# Design review: a minibinder for phosphoribosyl-ATP pyrophosphatase

The target is bacterial phosphoribosyl-ATP pyrophosphatase.

Target sequence: MTEQNHILDAVYGVILARKATQTENSYTASLMRKGLDSVLKKVGEEATELVIAGKGGVADEVVYEAADLFFHTLLLLSYQDIPLERVYTELRRRFGISGIDEKNSRTT

Starting binder sequence: VSAEERRDLRLMAALGRQQAALYAFLGQKENGEEFLRTLRRKIRRRFPDAGRAERYAQEFARAFREELARLRRAQQ

Predicted starting complex, target first:
């Protein structure tokens, strides 16, 4: 299938498991019980935080907020029953082939 | 205030208004004060000049609160 397992696949799998079990003390399950709008609000909040972290220029903070945005994006996908593979397929469409797969003129 | 800080303050205001729209349009009854407290703490950690960090946090919060109130009045 793919060349290697990605950490995003592992994280998505944990999110699916927590969604399925409805674990009371799970952040994932708790946020999902609040509903779609709460999940969407978290995605927007993390995007804002990432923008601000980027302005601050502290690499570790940017990494922290990027990871939070990825996590909440995966949580939204899981909430709406969208397989993570569909995102990979869209990215492959944009960048795996189409970025360089048409024969343009020679490089120089 | 430097040209860079003026641009950053305009960005903070724009982000605050954007965040207010998220709260207003997603049906949230929250006033966003917990989010603002968390964000202020993160801003102070991310910008080494404490004065600049405080001005950024205040501008975001000001724009957020004003816009959220405006949007919620318009929805009535």
């Amino acid at each position: 299938m793919t060349e290697q397992n990605h950490i995003l696949d592992a994280v998505y799998g944990v999110i699916l498991a927590r969604k399925a079990t409805q674990t009371e003390n799970s952040y994932t399950a708790s946020l999902m019980r609040k509903g779609l709008d709460s999940v969407l609000k978290k995605v927007g909040e993390e995007a804002t935080e990432l923008v601000i972290a980027g302005k601050g220029g502290v690499a570790d903070e940017v990494v922290y907020e990027a990871a939070d945005l990825f996590f909440h994006t995966l949580l939204l996908l899981s909430y709406q029953d969208i397989p993570l593979e569909r995102v990979y397929t869209e990215l492959r469409r944009r960048f795996g082939i189409s970025g360089i797969d048409e024969k343009n003129s020679r490089t120089t | 205030v430097s040209a860079e800080e003026r641009r950053d303050l305009r960005l903070m205001a724009a982000l605050g208004r954007q965040q207010a729209a998220l709260y207003a349009f997603l049906g949230q009854k929250e006033n966003g004060e917990e989010f603002l407290r968390t964000l202020r703490r993160k801003i102070r950690r991310r910008f080494p000049d404490a004065g600049r960090a405080e001005r950024y946090a205040q501008e975001f919060a000001r724009a957020f609160r004003e816009e959220l109130a405006r949007l919620r009045r318009a929805q009535q």

None of these binders has been made or assayed; all structures and binding outcomes are predictions.

## 1. Leu15 to Met

Changing Leu15 to Met in the binder's first helix makes binding less likely, by the model. Leucine rests against the target's Val51 and Ile52, while the variant has no reliable bound structure. A branched side chain may fit this hydrophobic patch better than a flexible one. The starting design remains the baseline.

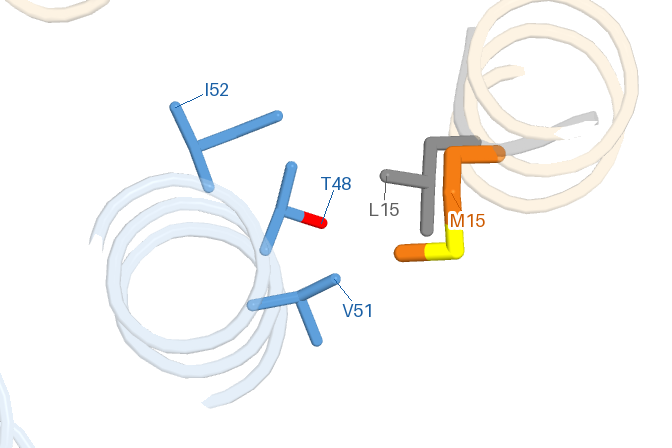
Leu15 to Met, with the old side chain in gray, the new one in orange, and target Thr48, Val51 and Ile52 in blue. Here and below, any dashes link polar atoms that lie close in one sampled model; the description keeps to bonds found in a majority of the models.

## 2. Met12 to Trp

With Met12 changed to Trp in the first helix, the design is predicted to be less likely to bind. Methionine lies against target Ile52, and the variant cannot be placed with confidence. The rigid indole may be too bulky here, and Met12 stays.

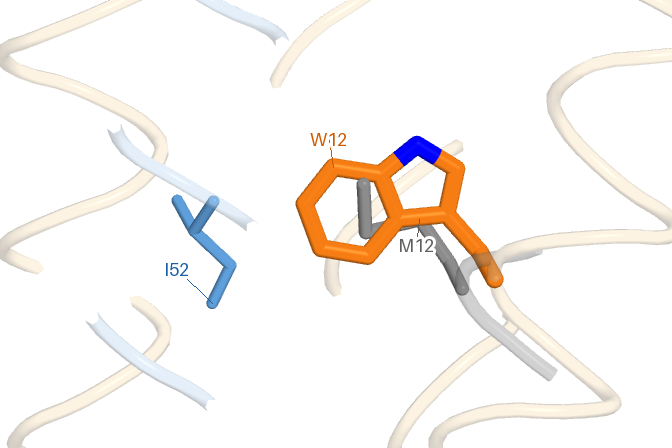
Met12 to Trp beside target Ile52.

## 3. Leu22 to Asp and Arg45 to Ala

Together, Leu22 to Asp and Arg45 to Ala lower the modelled likelihood of binding. In the baseline, Leu22 on the first helix covers target Gly44, and Arg45 on the second forms a salt bridge with target Glu61. The variant's placement is uncertain. Burying a carboxylate or losing the bridge could each be responsible, and neither substitution is kept.

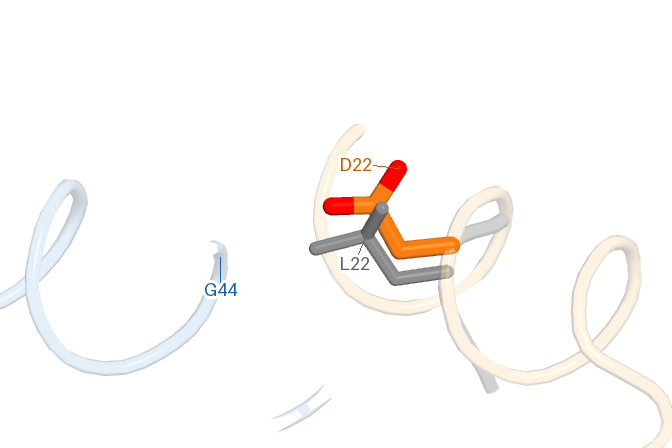
Leu22 to Asp beside target Gly44.

## 4. Gln28 to Lys and Glu30 to Trp

The loop substitutions Gln28 to Lys and Glu30 to Trp leave the design about as likely to bind, by the model. Target Lys41 loses its contact with Gln28 and its salt bridge with Glu30. Binder Lys28 finds no lasting partner, but Trp30 lies across target Asp37, Ser38 and Lys41, and binder Phe35 reaches target Glu49. New packing may offset the lost pairing. The baseline is unchanged.

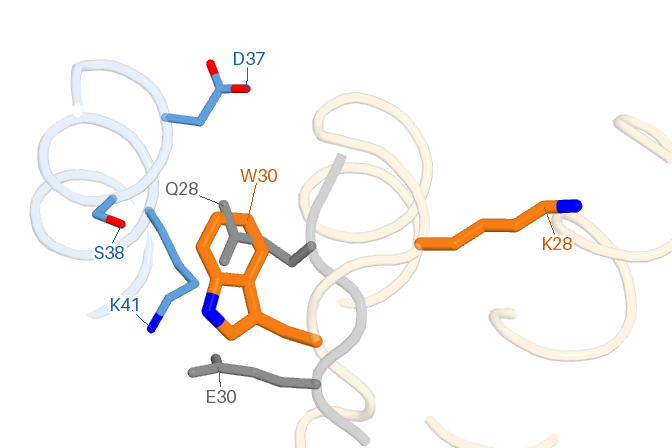
Gln28 to Lys and Glu30 to Trp with target Asp37, Ser38 and Lys41.

## 5. Phe60 to Gln

Replacing Phe60 with Gln in the third helix makes the design far less likely to bind in the model. The ring contacts target Thr48 and Ile52; without it, no dependable complex emerges. A polar amide is probably a poor cover for this largely nonpolar surface, and Phe60 is retained.

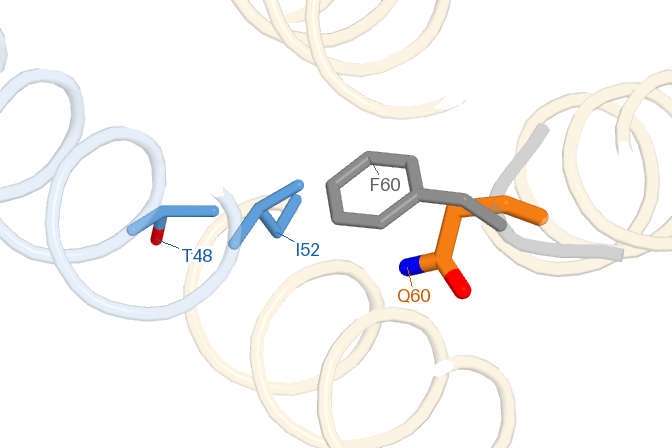
Phe60 to Gln, overlaid on the baseline pose, with target Thr48 and Ile52.

## 6. Tyr23 to Gln

The model rates Tyr23 to Gln, in the first helix, as less likely to bind. Tyrosine lies along target Lys41 and hydrogen bonds to target Glu45. Glutamine may be too short to do both, although the variant's structure is too uncertain to confirm this. The substitution is dropped.

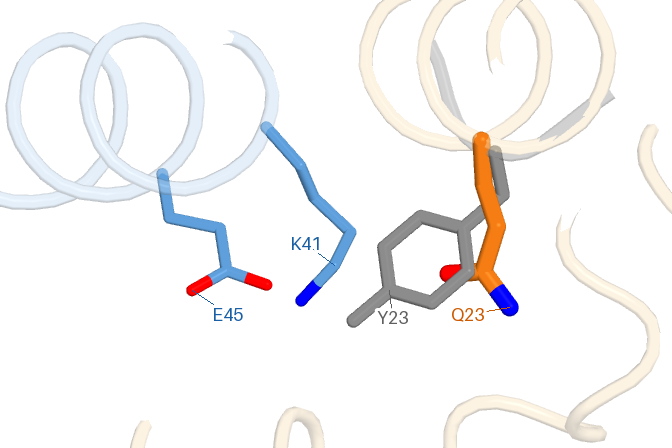
Tyr23 to Gln, overlaid on the baseline pose, with target Lys41 and Glu45.

## 7. Gln18 to Phe

Changing Gln18 to Phe in the first helix makes binding more likely, by the model. Glutamine has no consistent contact, whereas phenylalanine settles over target Gly44. Glycine has no side chain, which plausibly leaves room for a flat ring. Binder Leu15 and Gln19 also gain packing against target Thr48, and Gln19 adds a hydrogen bond to the Gly44 backbone. This variant becomes the baseline.

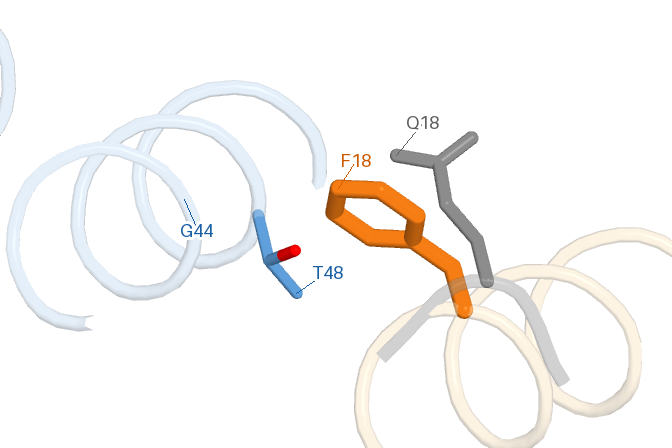
Gln18 to Phe with target Gly44 and Thr48.

## 8. Gln19 to Lys

With Gln19 changed to Lys in the first helix, binding is computed to be far less likely. Glutamine hydrogen bonds to target Thr48 and the Gly44 backbone while resting against Glu45 and Thr48. The variant yields no trustworthy pose. Despite the nearby acid, a positive charge apparently cannot replace the amide's fit, so Gln19 stays.

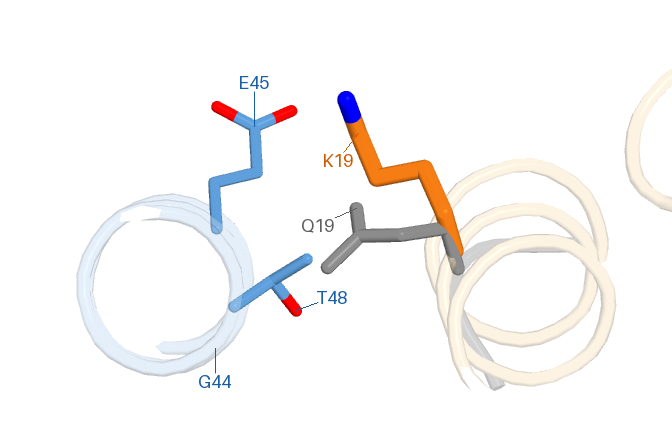
Gln19 to Lys with target Gly44, Glu45 and Thr48.

## 9. Leu26 to Asn

Leu26 to Asn, late in the first helix, reduces the predicted chance of binding. Leucine spans target Asp37, Leu40 and Lys41. Asparagine still touches Asp37 and adds a hydrogen bond to target Ser38, but loses Leu40 and Lys41. The polar bond seems not to repay the lost packing, and Leu26 is kept.

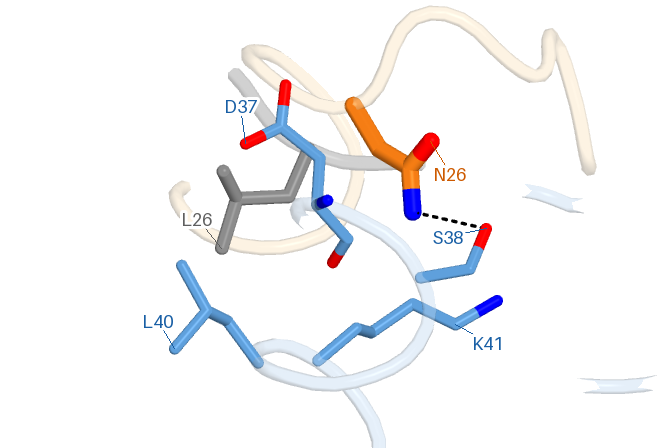
Leu26 to Asn with target Asp37, Ser38, Leu40 and Lys41.

## 10. Leu22 to Val

By the model, Leu22 to Val leaves the design less likely to bind. Valine contacts target Lys41 instead of Gly44. Binder Gln28 also picks up Lys41, but binder Phe18 loses Gly44 and Phe35 loses target Glu49. Leucine's longer reach may help seat the helix over the glycine, and the baseline keeps it.

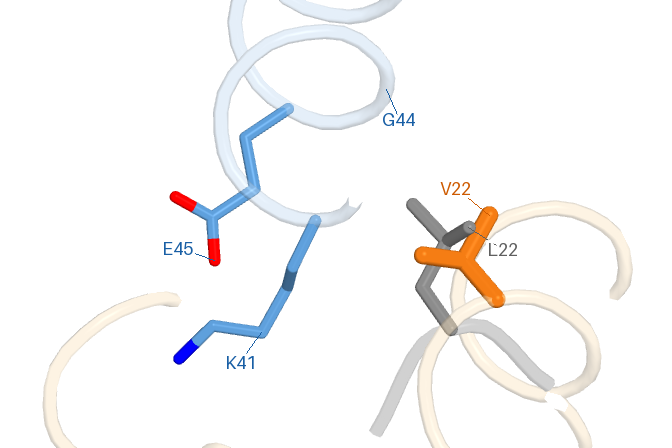
Leu22 to Val with target Lys41, Gly44 and Glu45.

## 11. Glu30 to Asp

Shortening loop residue Glu30 to Asp makes predicted binding less likely. The salt bridge to target Lys41 disappears, and aspartate holds no other contact. Binder Gln28 now touches and hydrogen bonds to Lys41, while binder Phe35 loses target Glu49. Alongside the tolerated Trp30 variant, this suggests that reach matters more than charge alone. Glu30 stays.

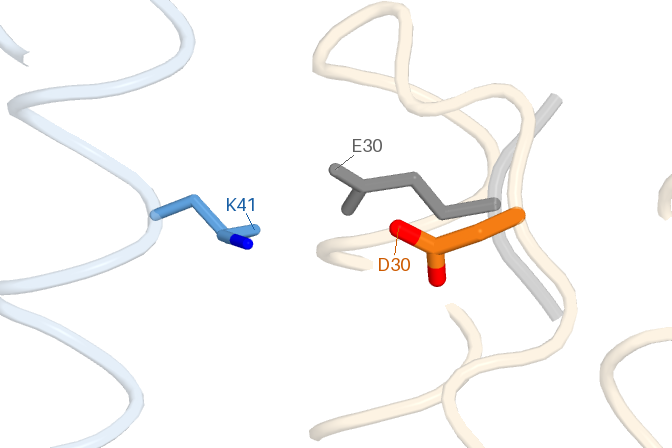
Glu30 to Asp beside target Lys41.

## 12. Arg46 to Lys

Arg46 to Lys, in the second helix, raises the modelled likelihood of binding. Lysine preserves arginine's packing against target Ile52, Ala53, Glu61 and Glu65 and its salt bridges to those glutamates, but drops a hydrogen bond to the target Glu49 backbone. Binder Phe47 gains contact with Ile52, while binder Phe35 loses Glu49 and binder Lys42 loses its bridge to Glu65. These mixed changes do not clearly explain the gain. Lys46 joins Phe18 in the baseline.

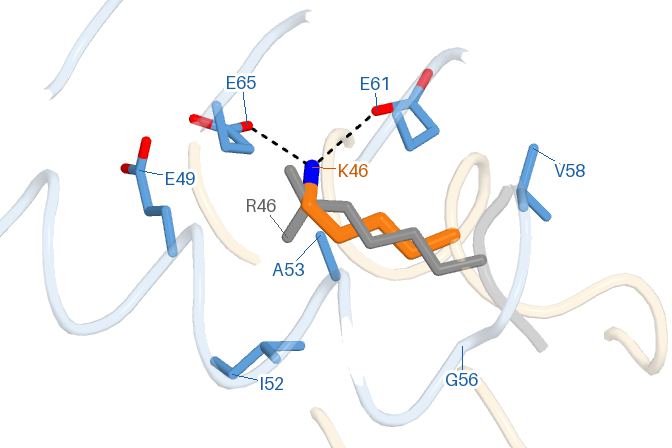
Arg46 to Lys with target residues including Glu49, Ile52, Ala53, Glu61 and Glu65.

## 13. Phe18 to Gln

Returning Phe18 to Gln makes the design less likely to bind, according to the model. Position 18 leaves target Gly44, binder Leu15 and Gln19 lose their packing against target Thr48, and Gln19 loses its bond to the Gly44 backbone. This mirrors variant 7 and supports the idea that the ring helps seat its neighbors. Phe18 remains.

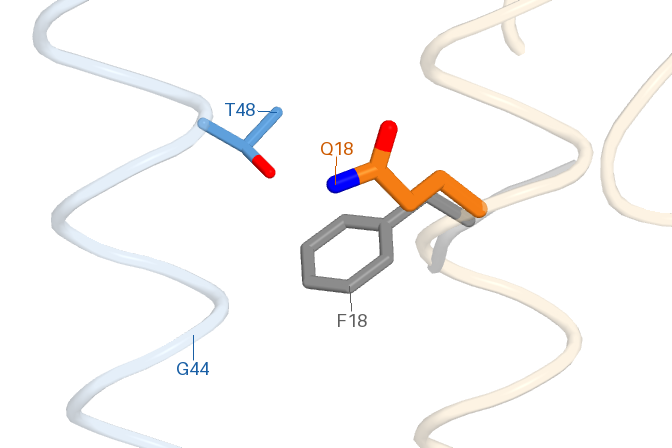
Phe18 to Gln with target Gly44 and Thr48.

## 14. Leu26 to Lys and Phe35 to Tyr

Combining Leu26 to Lys with Phe35 to Tyr makes binding far less likely in the model. In the baseline, Leu26 covers target Asp37, Leu40 and Lys41, and Phe35 on the second helix meets target Glu45. No reliable arrangement is found for the variant. Repulsion from Lys41 or a poorly accommodated hydroxyl could contribute, but the effects cannot be separated. Both substitutions are discarded.

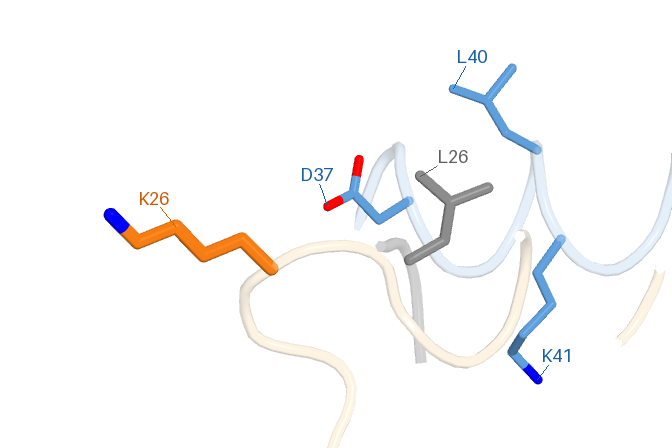
Leu26 to Lys, overlaid on the baseline pose, with target Asp37, Leu40 and Lys41.

## 15. Gln19 to Tyr

The Gln19 to Tyr variant is predicted to be far less likely to bind. Glutamine fits among target Gly44, Glu45 and Thr48, whereas the tyrosine variant has no well-defined placement. Like lysine, the large phenol probably cannot reproduce the amide's hydrogen-bond geometry. Gln19 is retained.

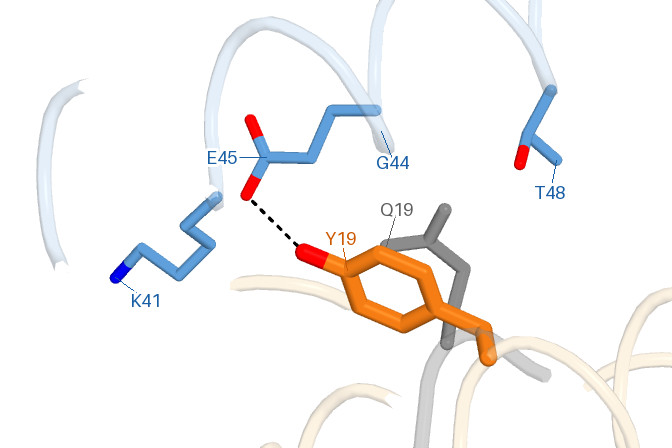
Gln19 to Tyr with target Lys41, Gly44, Glu45 and Thr48.

## 16. Tyr23 to Arg and Lys46 to Phe

Pairing Tyr23 to Arg with Lys46 to Phe makes the design more likely to bind, by the model. Arg23 replaces tyrosine's hydrogen bond to target Glu45 with a salt bridge and still lies along target Lys41, despite their like charges. Phe46 gives up lysine's salt bridges but keeps its packing against target Ile52, Ala53, Glu61 and Glu65. Binder Lys42 regains its bridge to Glu65, and binder Gln28 hydrogen bonds to target Ser38.

A charge at position 46 thus appears dispensable in this setting, though neither substitution can be credited alone. Both enter the baseline.

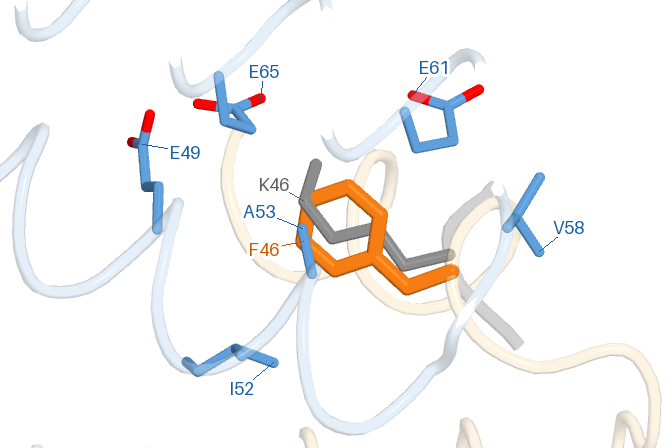
Lys46 to Phe with target residues including Ile52, Ala53, Glu61 and Glu65.

## The resulting design

The best design is variant 16, which differs from the start by Gln18 to Phe, Tyr23 to Arg and Arg46 to Phe. By the model, it is far more likely to bind than the starting design, and its interface is predicted with confidence.

Final binder sequence: VSAEERRDLRLMAALGRFQAALRAFLGQKENGEEFLRTLRRKIRRFFPDAGRAERYAQEFARAFREELARLRRAQQ

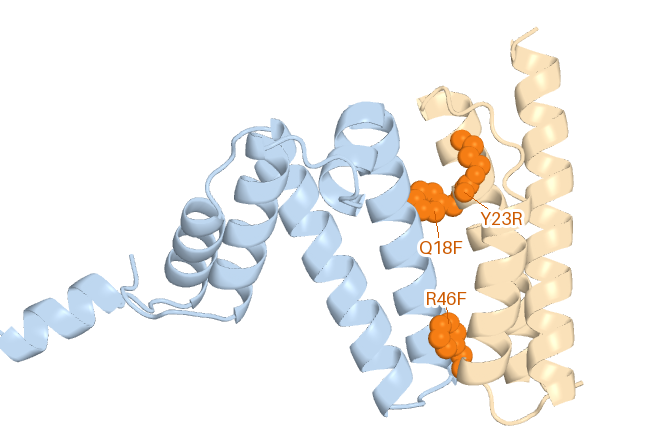
The final complex, with the target in pale blue, the binder in pale orange, and side chains that differ from the start as orange spheres.

## What this target wants from a binder

The predictions favor hydrophobic cover along the target helix running from Asp37 to Gly56. Binder Met12, Leu15 and Phe60 gather around target Ile52, joined by Phe46 and by Leu39, Ile43 and Phe47, which were not varied. Target Gly44 is best covered by an aromatic ring at binder position 18 and leucine at 22, while binder Leu26 covers target Leu40 and Lys41.

The favored polar contacts appear to depend on fit and reach. They call for glutamine at binder position 19 to bond with target Gly44 and Thr48, a long hydrogen-bond donor at 23 for target Glu45, and a side chain at 30 that reaches target Lys41. Binder Lys42 and Arg45 pair with the acidic patch of target Glu49, Glu61 and Glu65, which may free position 46 for packing.

The predictions argue against replacing Gln19, putting polar amides at binder positions 18, 26 or 60, and shortening the side chains at 22, 23 or 30. Even hydrophobic exchanges need the appropriate shape, since tryptophan at 12 and methionine at 15 each lower the predicted chance of binding.